# Substitutions in a nanobody against a C-type lectin

The target is C-type lectin domain family 4 member K-like, from Saccostrea echinata.

Target sequence: MNLCLGSAEWRIFGKSQYLPVFTMKTWINAQRDCLSNGSRLTEIETVEEYDFVKNIARELNAEYVFIGGTDAFEEGNMVWWSTLQSVDPGLHHLWSPNQPDNFNNNEHCMNLIKPEDYKLNDGSCQSKYPFICERNI

Starting nanobody, numbered sequentially: QVKLQESGGGLVQPGGSLRLSCASSVPDFSRYSFGWYRQAPGKQRELVAGIMPDGFAGYADSVKGRFTISRDDAKNTVFLQMNSLTTEDTAVYYCNANRRGFFSTTRYWGQGTQVTVSS

A model of the two together, with the target as the first chain:
């Protein structure tokens, strides 16, 4: 018997669990969906965490995968939603070339971009993408 | 001319509360994200609370659980309820409004309102 339950299982790394969500939603609705199960969109604090999350994003196999950063309140100031703290500049090498663009960019929400091997990218919050939820164990 | 006008600041004792308002004349208010920033003397401006067009709110760790941002789209006003204030909350508080356009992002800043927490 082949029960396809999708990828509803939480994956563990460090002190967090991560859930790939195949349903495509706007960034805000993805956040609300994560909140409904006690989580939030993924926030990346270290290269090791990024490498783990990238593998989950490969499972989704989508051109873009939402995570929990935004510059909606000030262009060029990308912050993690749960703390409103700027994304660590030590992670700069994880960004797609020329991203984040802190000038004239009308994109406000972070994603992982498949053509760039899931590097960090800034895109429209109104687009609908799959996403990755994160919660503490 | 588009205007953001903060109000509700003042002097308050530690442990007290204040409610800031940001009255806005931006066109199409419901499409804007709003942030509350603060700047203490000698410090950089910091984002303390943000609210998205559908009312989804986020907070800096330093204020989480004490501050609540809200919006009333019918009155074109954003609020910041500040509870359990400490002297570390003393700052000028600024409202900003951001709207993503097809070709650009539209931004406005208020002129600020002073909050002083002192015995």
């Amino acid at each position: 018997m082949n029960l396809c339950l999708g990828s509803a299982e939480w994956r563990i790394f460090g002190k967090s669990q991560y859930l790939p969500v195949f349903t495509m939603k706007t960034w805000i609705n993805a956040q609300r969906d994560c909140l409904s199960n006690g989580s939030r969109l993924t926030e990346i604090e270290t290269v090791e965490e990024y490498d783990f999350v990238k593998n989950i994003a490969r499972e989704l196999n989508a051109e873009y995968v939402f995570i929990g950063g935004t510059d909606a309140f000030e262009e060029g100031n990308m912050v993690w939603w749960s703390t409103l703290q700027s994304v660590d500049p030590g992670l700069h090498h994880l960004w797609s070339p020329n991203q984040p663009d802190n000038f004239n960019n009308n994109e406000h929400c972070m994603n992982l971009i498949k053509p760039e091997d899931y590097k960090l990218n800034d895109g429209s919050c109104q687009s609908k993408y799959p996403f990755i939820c994160e919660r503490n164990i | 001319q588009v205007k953001l006008q903060e109000s509700g600041g003042g002097l308050v004792q530690p442990g007290g509360s204040l409610r800031l308002s940001c009255a806005s004349s931006v066109p199409d208010f419901s499409r804007y994200s709003f942030g509350w920033y603060r700047q203490a003397p000698g410090k950089q401006r910091e984002l303390v609370a943000g609210i998205m067009p559908d009312g989804f709110a986020g907070y800096a760790d330093s204020v989480k659980g004490r501050f609540t941002i809200s919006r009333d789209d019918a009155k074109n006003t954003v609020f910041l309820q500040m509870n359990s204030l400490t002297t570390e909350d003393t700052a000028v508080y600024y409202c900003n409004a951001n709207r993503r356009g097809f070709f650009s992002t539209t931004r406005y800043w208020g002129q600020g309102t002073q909050v002083t927490v002192s015995s």

All structures, and the scores behind each outcome, are predicted rather than measured.

## F56W

What happens when the binder's F56, in CDR2, becomes tryptophan? The mutant scores below the starting design, which remains the baseline. F56 lies against target I28, Q31, R32, L35 and W81. Tryptophan keeps all but Q31, suggesting that the larger ring fits this surface less well.

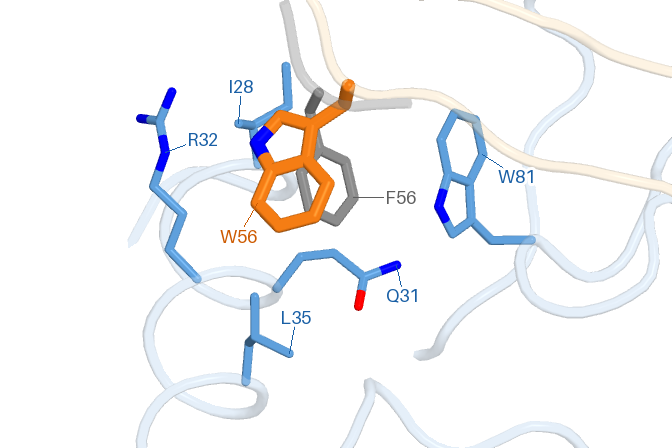
F56W beside target I28, Q31, R32, L35 and W81, with the old side chain gray, the new one orange and the target blue. The close-ups each come from a single predicted structure, whose polar contacts are dashed; the text goes by what most predictions agree on, which may be fewer bonds.

## G101P

How does proline fare in place of G101 in CDR3? It scores about level with the baseline and is not kept. Glycine's backbone hydrogen bond to target N106 gives way to a light touch on N105. Binder R100 gains salt bridges to target D71 and E75, which may compensate.

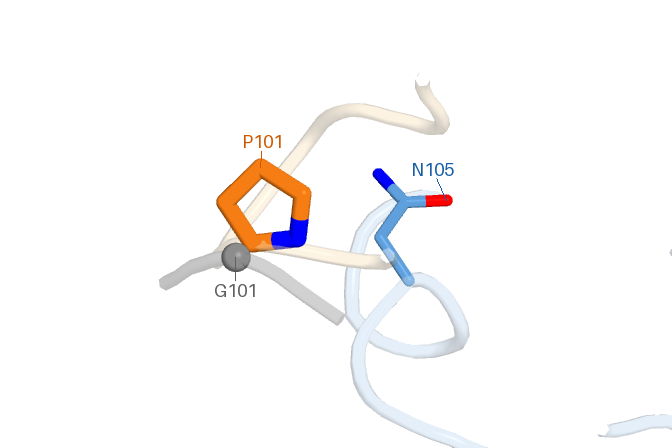
G101P beside target N105.

## G50E

What does glutamate do at G50 in CDR2? This mutant scores far below the baseline and is dropped. Glycine just grazes target F73, W81 and L84. The mutant cannot be placed reliably on the target, perhaps because this hydrophobic spot has no room for a long, charged side chain.

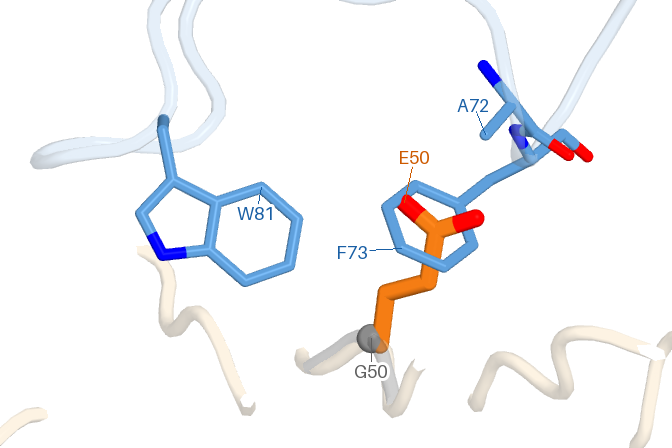
G50E laid onto the earlier design's pose, with target A72, F73 and W81.

## G58A

And if G58 in CDR2 becomes alanine? The result scores above the baseline and replaces it. Glycine only brushes target W81 and L84, whereas alanine nestles against both and F73, probably filling a small hydrophobic gap. Backbone hydrogen bonds also form from binder A57 to target W81 and from binder D61 to target T83, though some contacts elsewhere are lost.

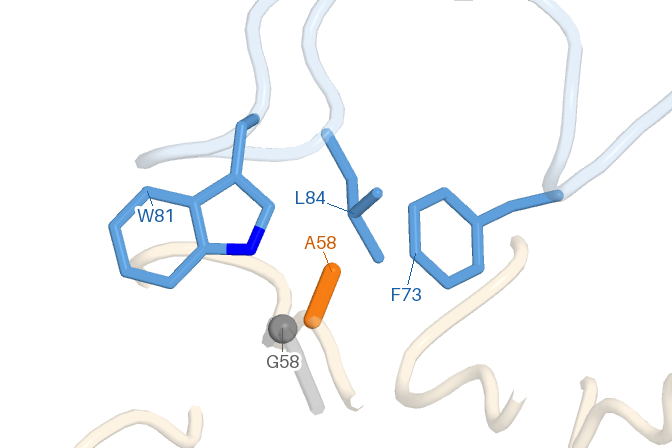
G58A with target F73, W81 and L84.

## S33V, M52L and T105I

What comes of combining S33V in CDR1, M52L in CDR2 and T105I in CDR3? Together they score above the G58A baseline, and all are carried forward.

Serine skims target A72 and E107, while valine rests on F73. Leucine keeps methionine's contacts with target I28, A72 and F73. Isoleucine gives up threonine's hydrogen bonds to target E75 and N105 but lies against both. Added nonpolar packing may explain the gain, though no single substitution can be credited.

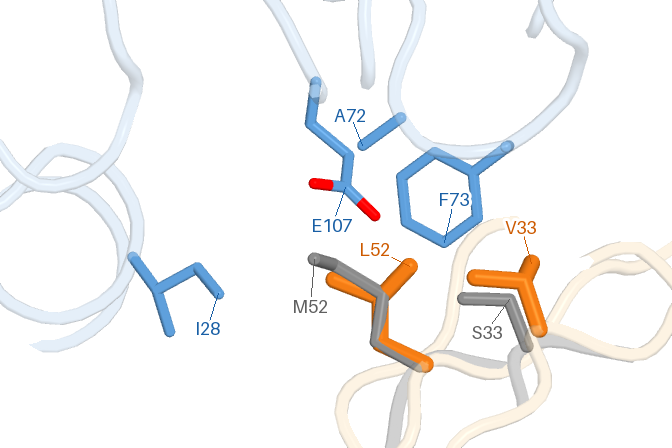
M52L and S33V with target I28, A72, F73 and E107.

## G101P, F103S and S104G

How does the design respond to G101P, F103S and S104G, all in CDR3? Its score hardly moves, so the baseline stands. Proline sits more fully against target N105, while binder positions 103 and 104 lose their faint contact with it. Binder F102 also leaves target F103 and N104, with no evident net cost.

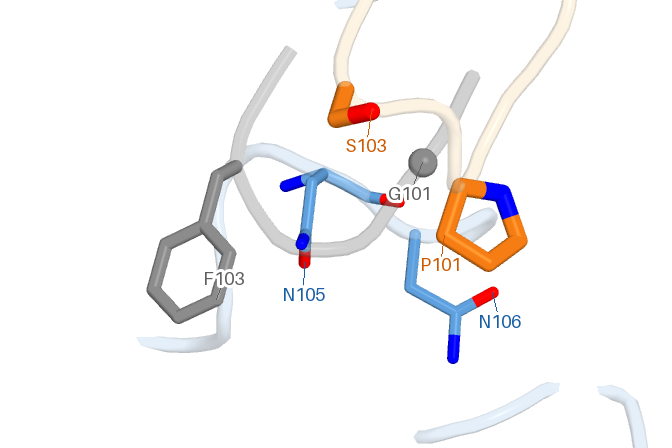
Binder substitutions G101P and F103S near target N105 and N106.

## Y32W

Where does Y32W in CDR1 leave the design? It scores about even with the baseline and is set aside. Neither ring makes lasting contact with the target, which probably explains the indifference.

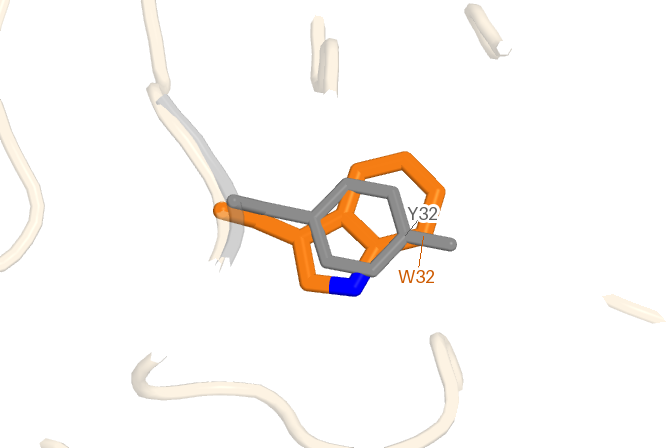
Y32W, with no target residue close enough to draw.

## G101P on the current baseline

What does G101P do alone in the current design? The score is essentially unchanged, and glycine stays. Its glancing contacts with target N105 and N106 disappear in the mutant, as do binder F102's packing and its backbone hydrogen bond to target N105. These contacts appear dispensable.

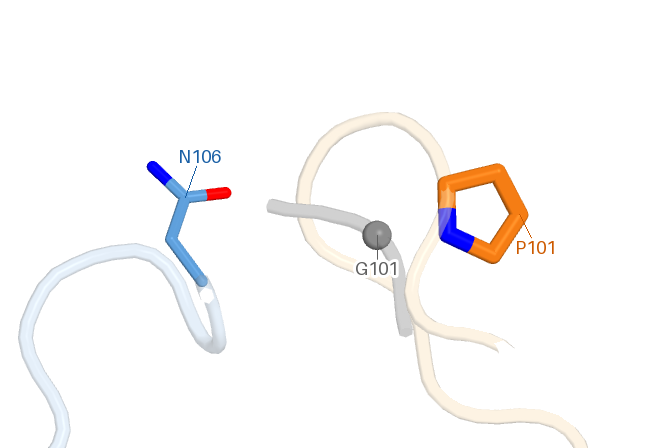
G101P near target N106.

## F56Y, N98S and I105F

How does F56Y in CDR2 fare alongside N98S and I105F in CDR3? The combination scores far below the baseline and is discarded.

Binder F56 now touches target I28, Q31, R32, L35, F73 and W81, but tyrosine retains only Q31 and W81. Serine gains a hydrogen bond to the target F73 backbone, and binder position 105 trades target N105 for E74. Lost packing at position 56 is a plausible cause, but it is not isolated.

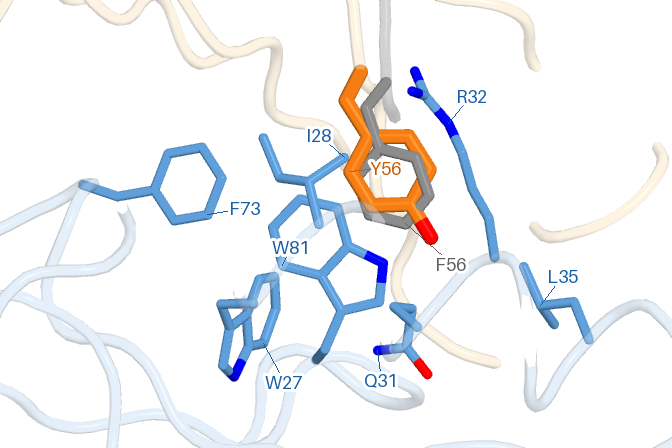
F56Y with target W27, I28, Q31, R32, L35, F73 and W81.

## R100E

What follows when R100E reverses a charge in CDR3? The score falls far below the baseline, so arginine stays. R100 forms a salt bridge with target D71, hydrogen bonds to its backbone, and lies along target E75, N105 and E107. Glutamate instead meets target H108 and C125, plausibly repelled by the acidic patch. Some CDR2 contacts are lost too.

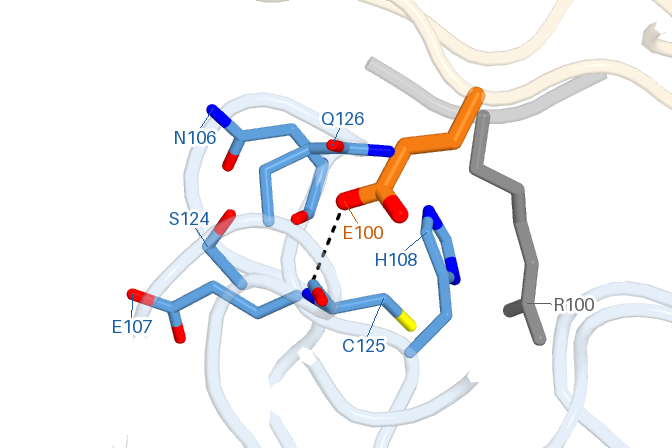
R100E, with the old binder laid onto the new pose, near target N106, E107, H108, S124, C125 and Q126.

## S104G

What is the effect of S104G alone in CDR3? The mutant scores on a par with the baseline and is not adopted. Either residue only grazes target N105. Binder F102 loses its backbone hydrogen bond to that residue while binder G101 gains one, possibly an even exchange.

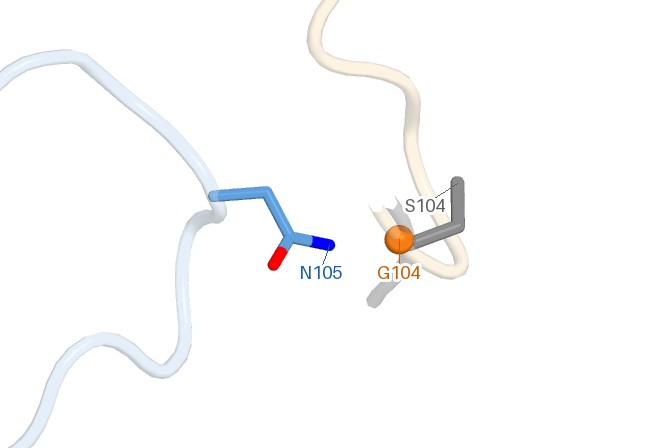
S104G beside target N105.

## F103S

Suppose only the binder's F103, in CDR3, becomes serine: what then? Scores are much the same, and the baseline holds. Both side chains have only marginal contact with target N105, so the ring seems to contribute little. Neighboring binder F102 again loses contacts without a clear penalty.

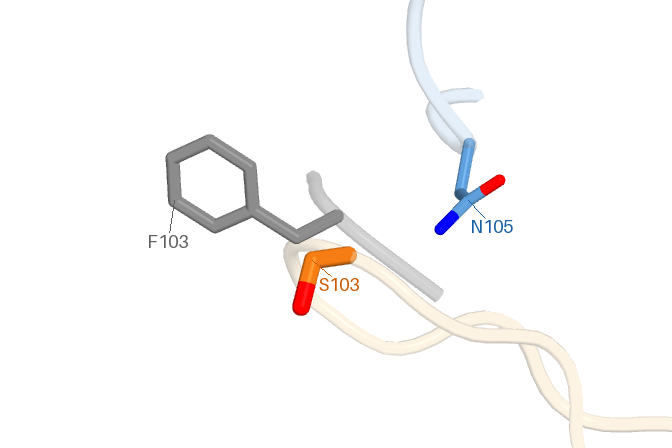
Binder substitution F103S beside target N105.

## L52I, F56Y and S104D

Where do L52I and F56Y in CDR2 land when joined by S104D in CDR3? They score far below the baseline, and none is kept.

The pose shifts. Isoleucine holds target F73 but loses I28 and A72, tyrosine retains only target L35, and binder position 104 brushes target N106 instead of N105. Eroded CDR2 packing likely matters, although the substitutions' effects cannot be separated.

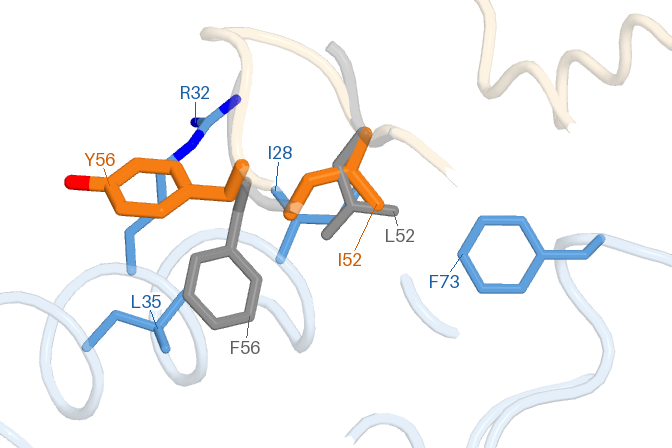
F56Y and L52I, with the old binder laid onto the new pose, near target I28, R32, L35 and F73.

## Y59W, R100S and F103E

What about Y59W in CDR2 with R100S and F103E in CDR3? Scoring far below the baseline, this mutant is left behind. Binder positions 59 and 103 touch the target only lightly before and after. Serine, however, loses arginine's salt bridge to target D71 and hydrogen bonds to target H108 instead. Given R100E, losing arginine is the likeliest cause, though the other substitutions may contribute.

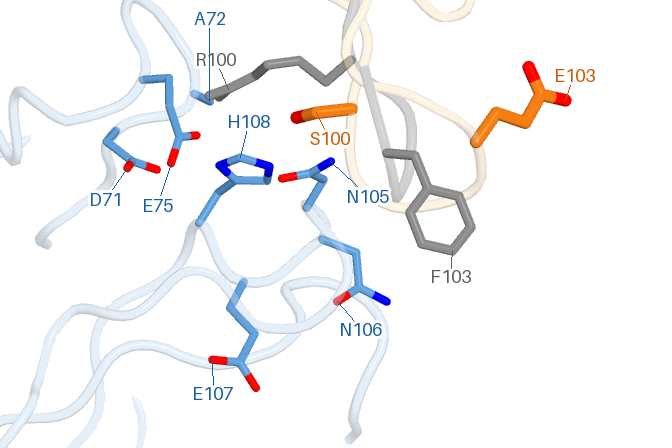
R100S and F103E with target D71, A72, E75, N105, N106, E107 and H108.

## F102N

How does asparagine compare with F102 in CDR3? The two score about alike, and phenylalanine is retained. Its packing against target F103 and N104 and its backbone hydrogen bond to target N105 dwindle to slight contact with N104 and N105. The contacts do not explain why this costs so little.

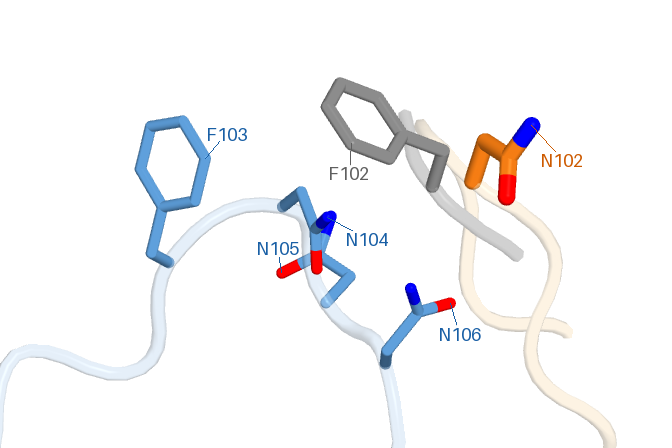
F102N with target F103, N104, N105 and N106.

## D54L, F56Y and A57Q

What results from D54L, F56Y and A57Q, all within CDR2? The trio scores far below the baseline and is not carried forward.

Leucine loses aspartate's salt bridge to target R32, tyrosine keeps only target R32 and L35, and binder position 57 loses its backbone hydrogen bond to target W81. Any of these could matter. Tyrosine's hydroxyl may suit this largely nonpolar site poorly, but F56Y is never tested alone.

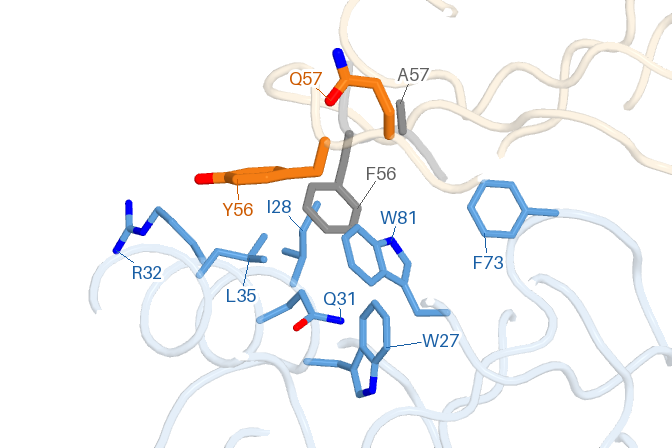
F56Y and A57Q with target W27, I28, Q31, R32, L35, F73 and W81.

## L52M, F56L and F102I

How do L52M and F56L in CDR2 perform with F102I in CDR3? They score roughly level with the baseline, which stays in place.

Methionine loses target A72, and leucine at binder position 56 reaches only target Q31 and W81. Isoleucine exchanges target F103 for N106 and adds backbone hydrogen bonding to N105, while binder D54 gains a backbone hydrogen bond to target R32. These gains may compensate. Since leucine's contacts match tyrosine's in the first F56Y mutant, reduced packing at position 56 cannot by itself explain that decline.

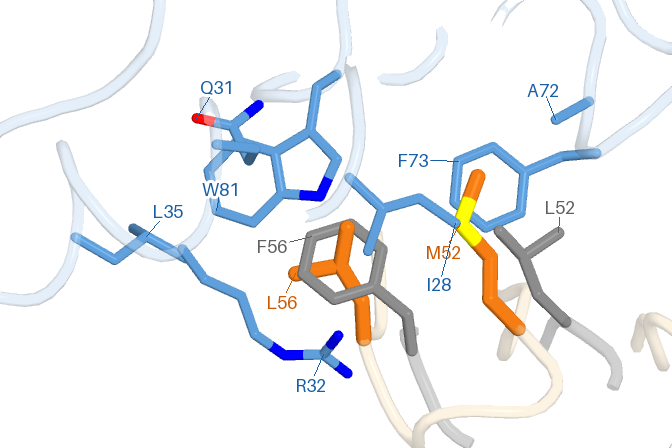
F56L and L52M with target I28, Q31, R32, L35, A72, F73 and W81.

## The design with S33V, M52L, G58A and T105I

The best design carries these four substitutions, scores far above the start and has a confidently predicted interface.

Final sequence: QVKLQESGGGLVQPGGSLRLSCASSVPDFSRYVFGWYRQAPGKQRELVAGILPDGFAAYADSVKGRFTISRDDAKNTVFLQMNSLTTEDTAVYYCNANRRGFFSITRYWGQGTQVTVSS

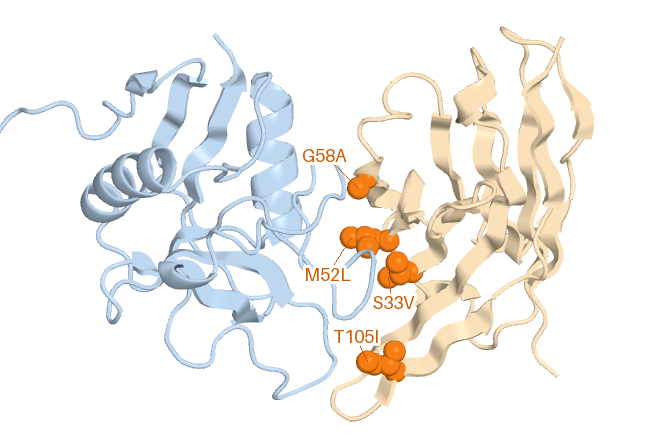
The final complex, with the target pale blue, the binder pale orange and side chains that differ from the start as orange spheres.

## What this target wants from a binder

The predictions favor nonpolar side chains around target I28, F73, W81 and L84, supplied by binder V33, L47, L52, F56 and A58. Only alanine at position 58 is shown to help on its own; V33, L52 and I105 help as a group. Phenylalanine suits position 56, with leucine tolerated in one combination.

They also favor complementary charges, most clearly binder R100 against the acidic patch around target D71. Binder D54 pairs with target R32, though its contribution is not isolated. Binder positions 32 and 101–104 accept several substitutions with little effect.

For predicted binding, avoid glutamate at binder position 50, tryptophan at 56 and the loss of R100. Treat F56Y with caution, since every mutant containing it scores far below its baseline.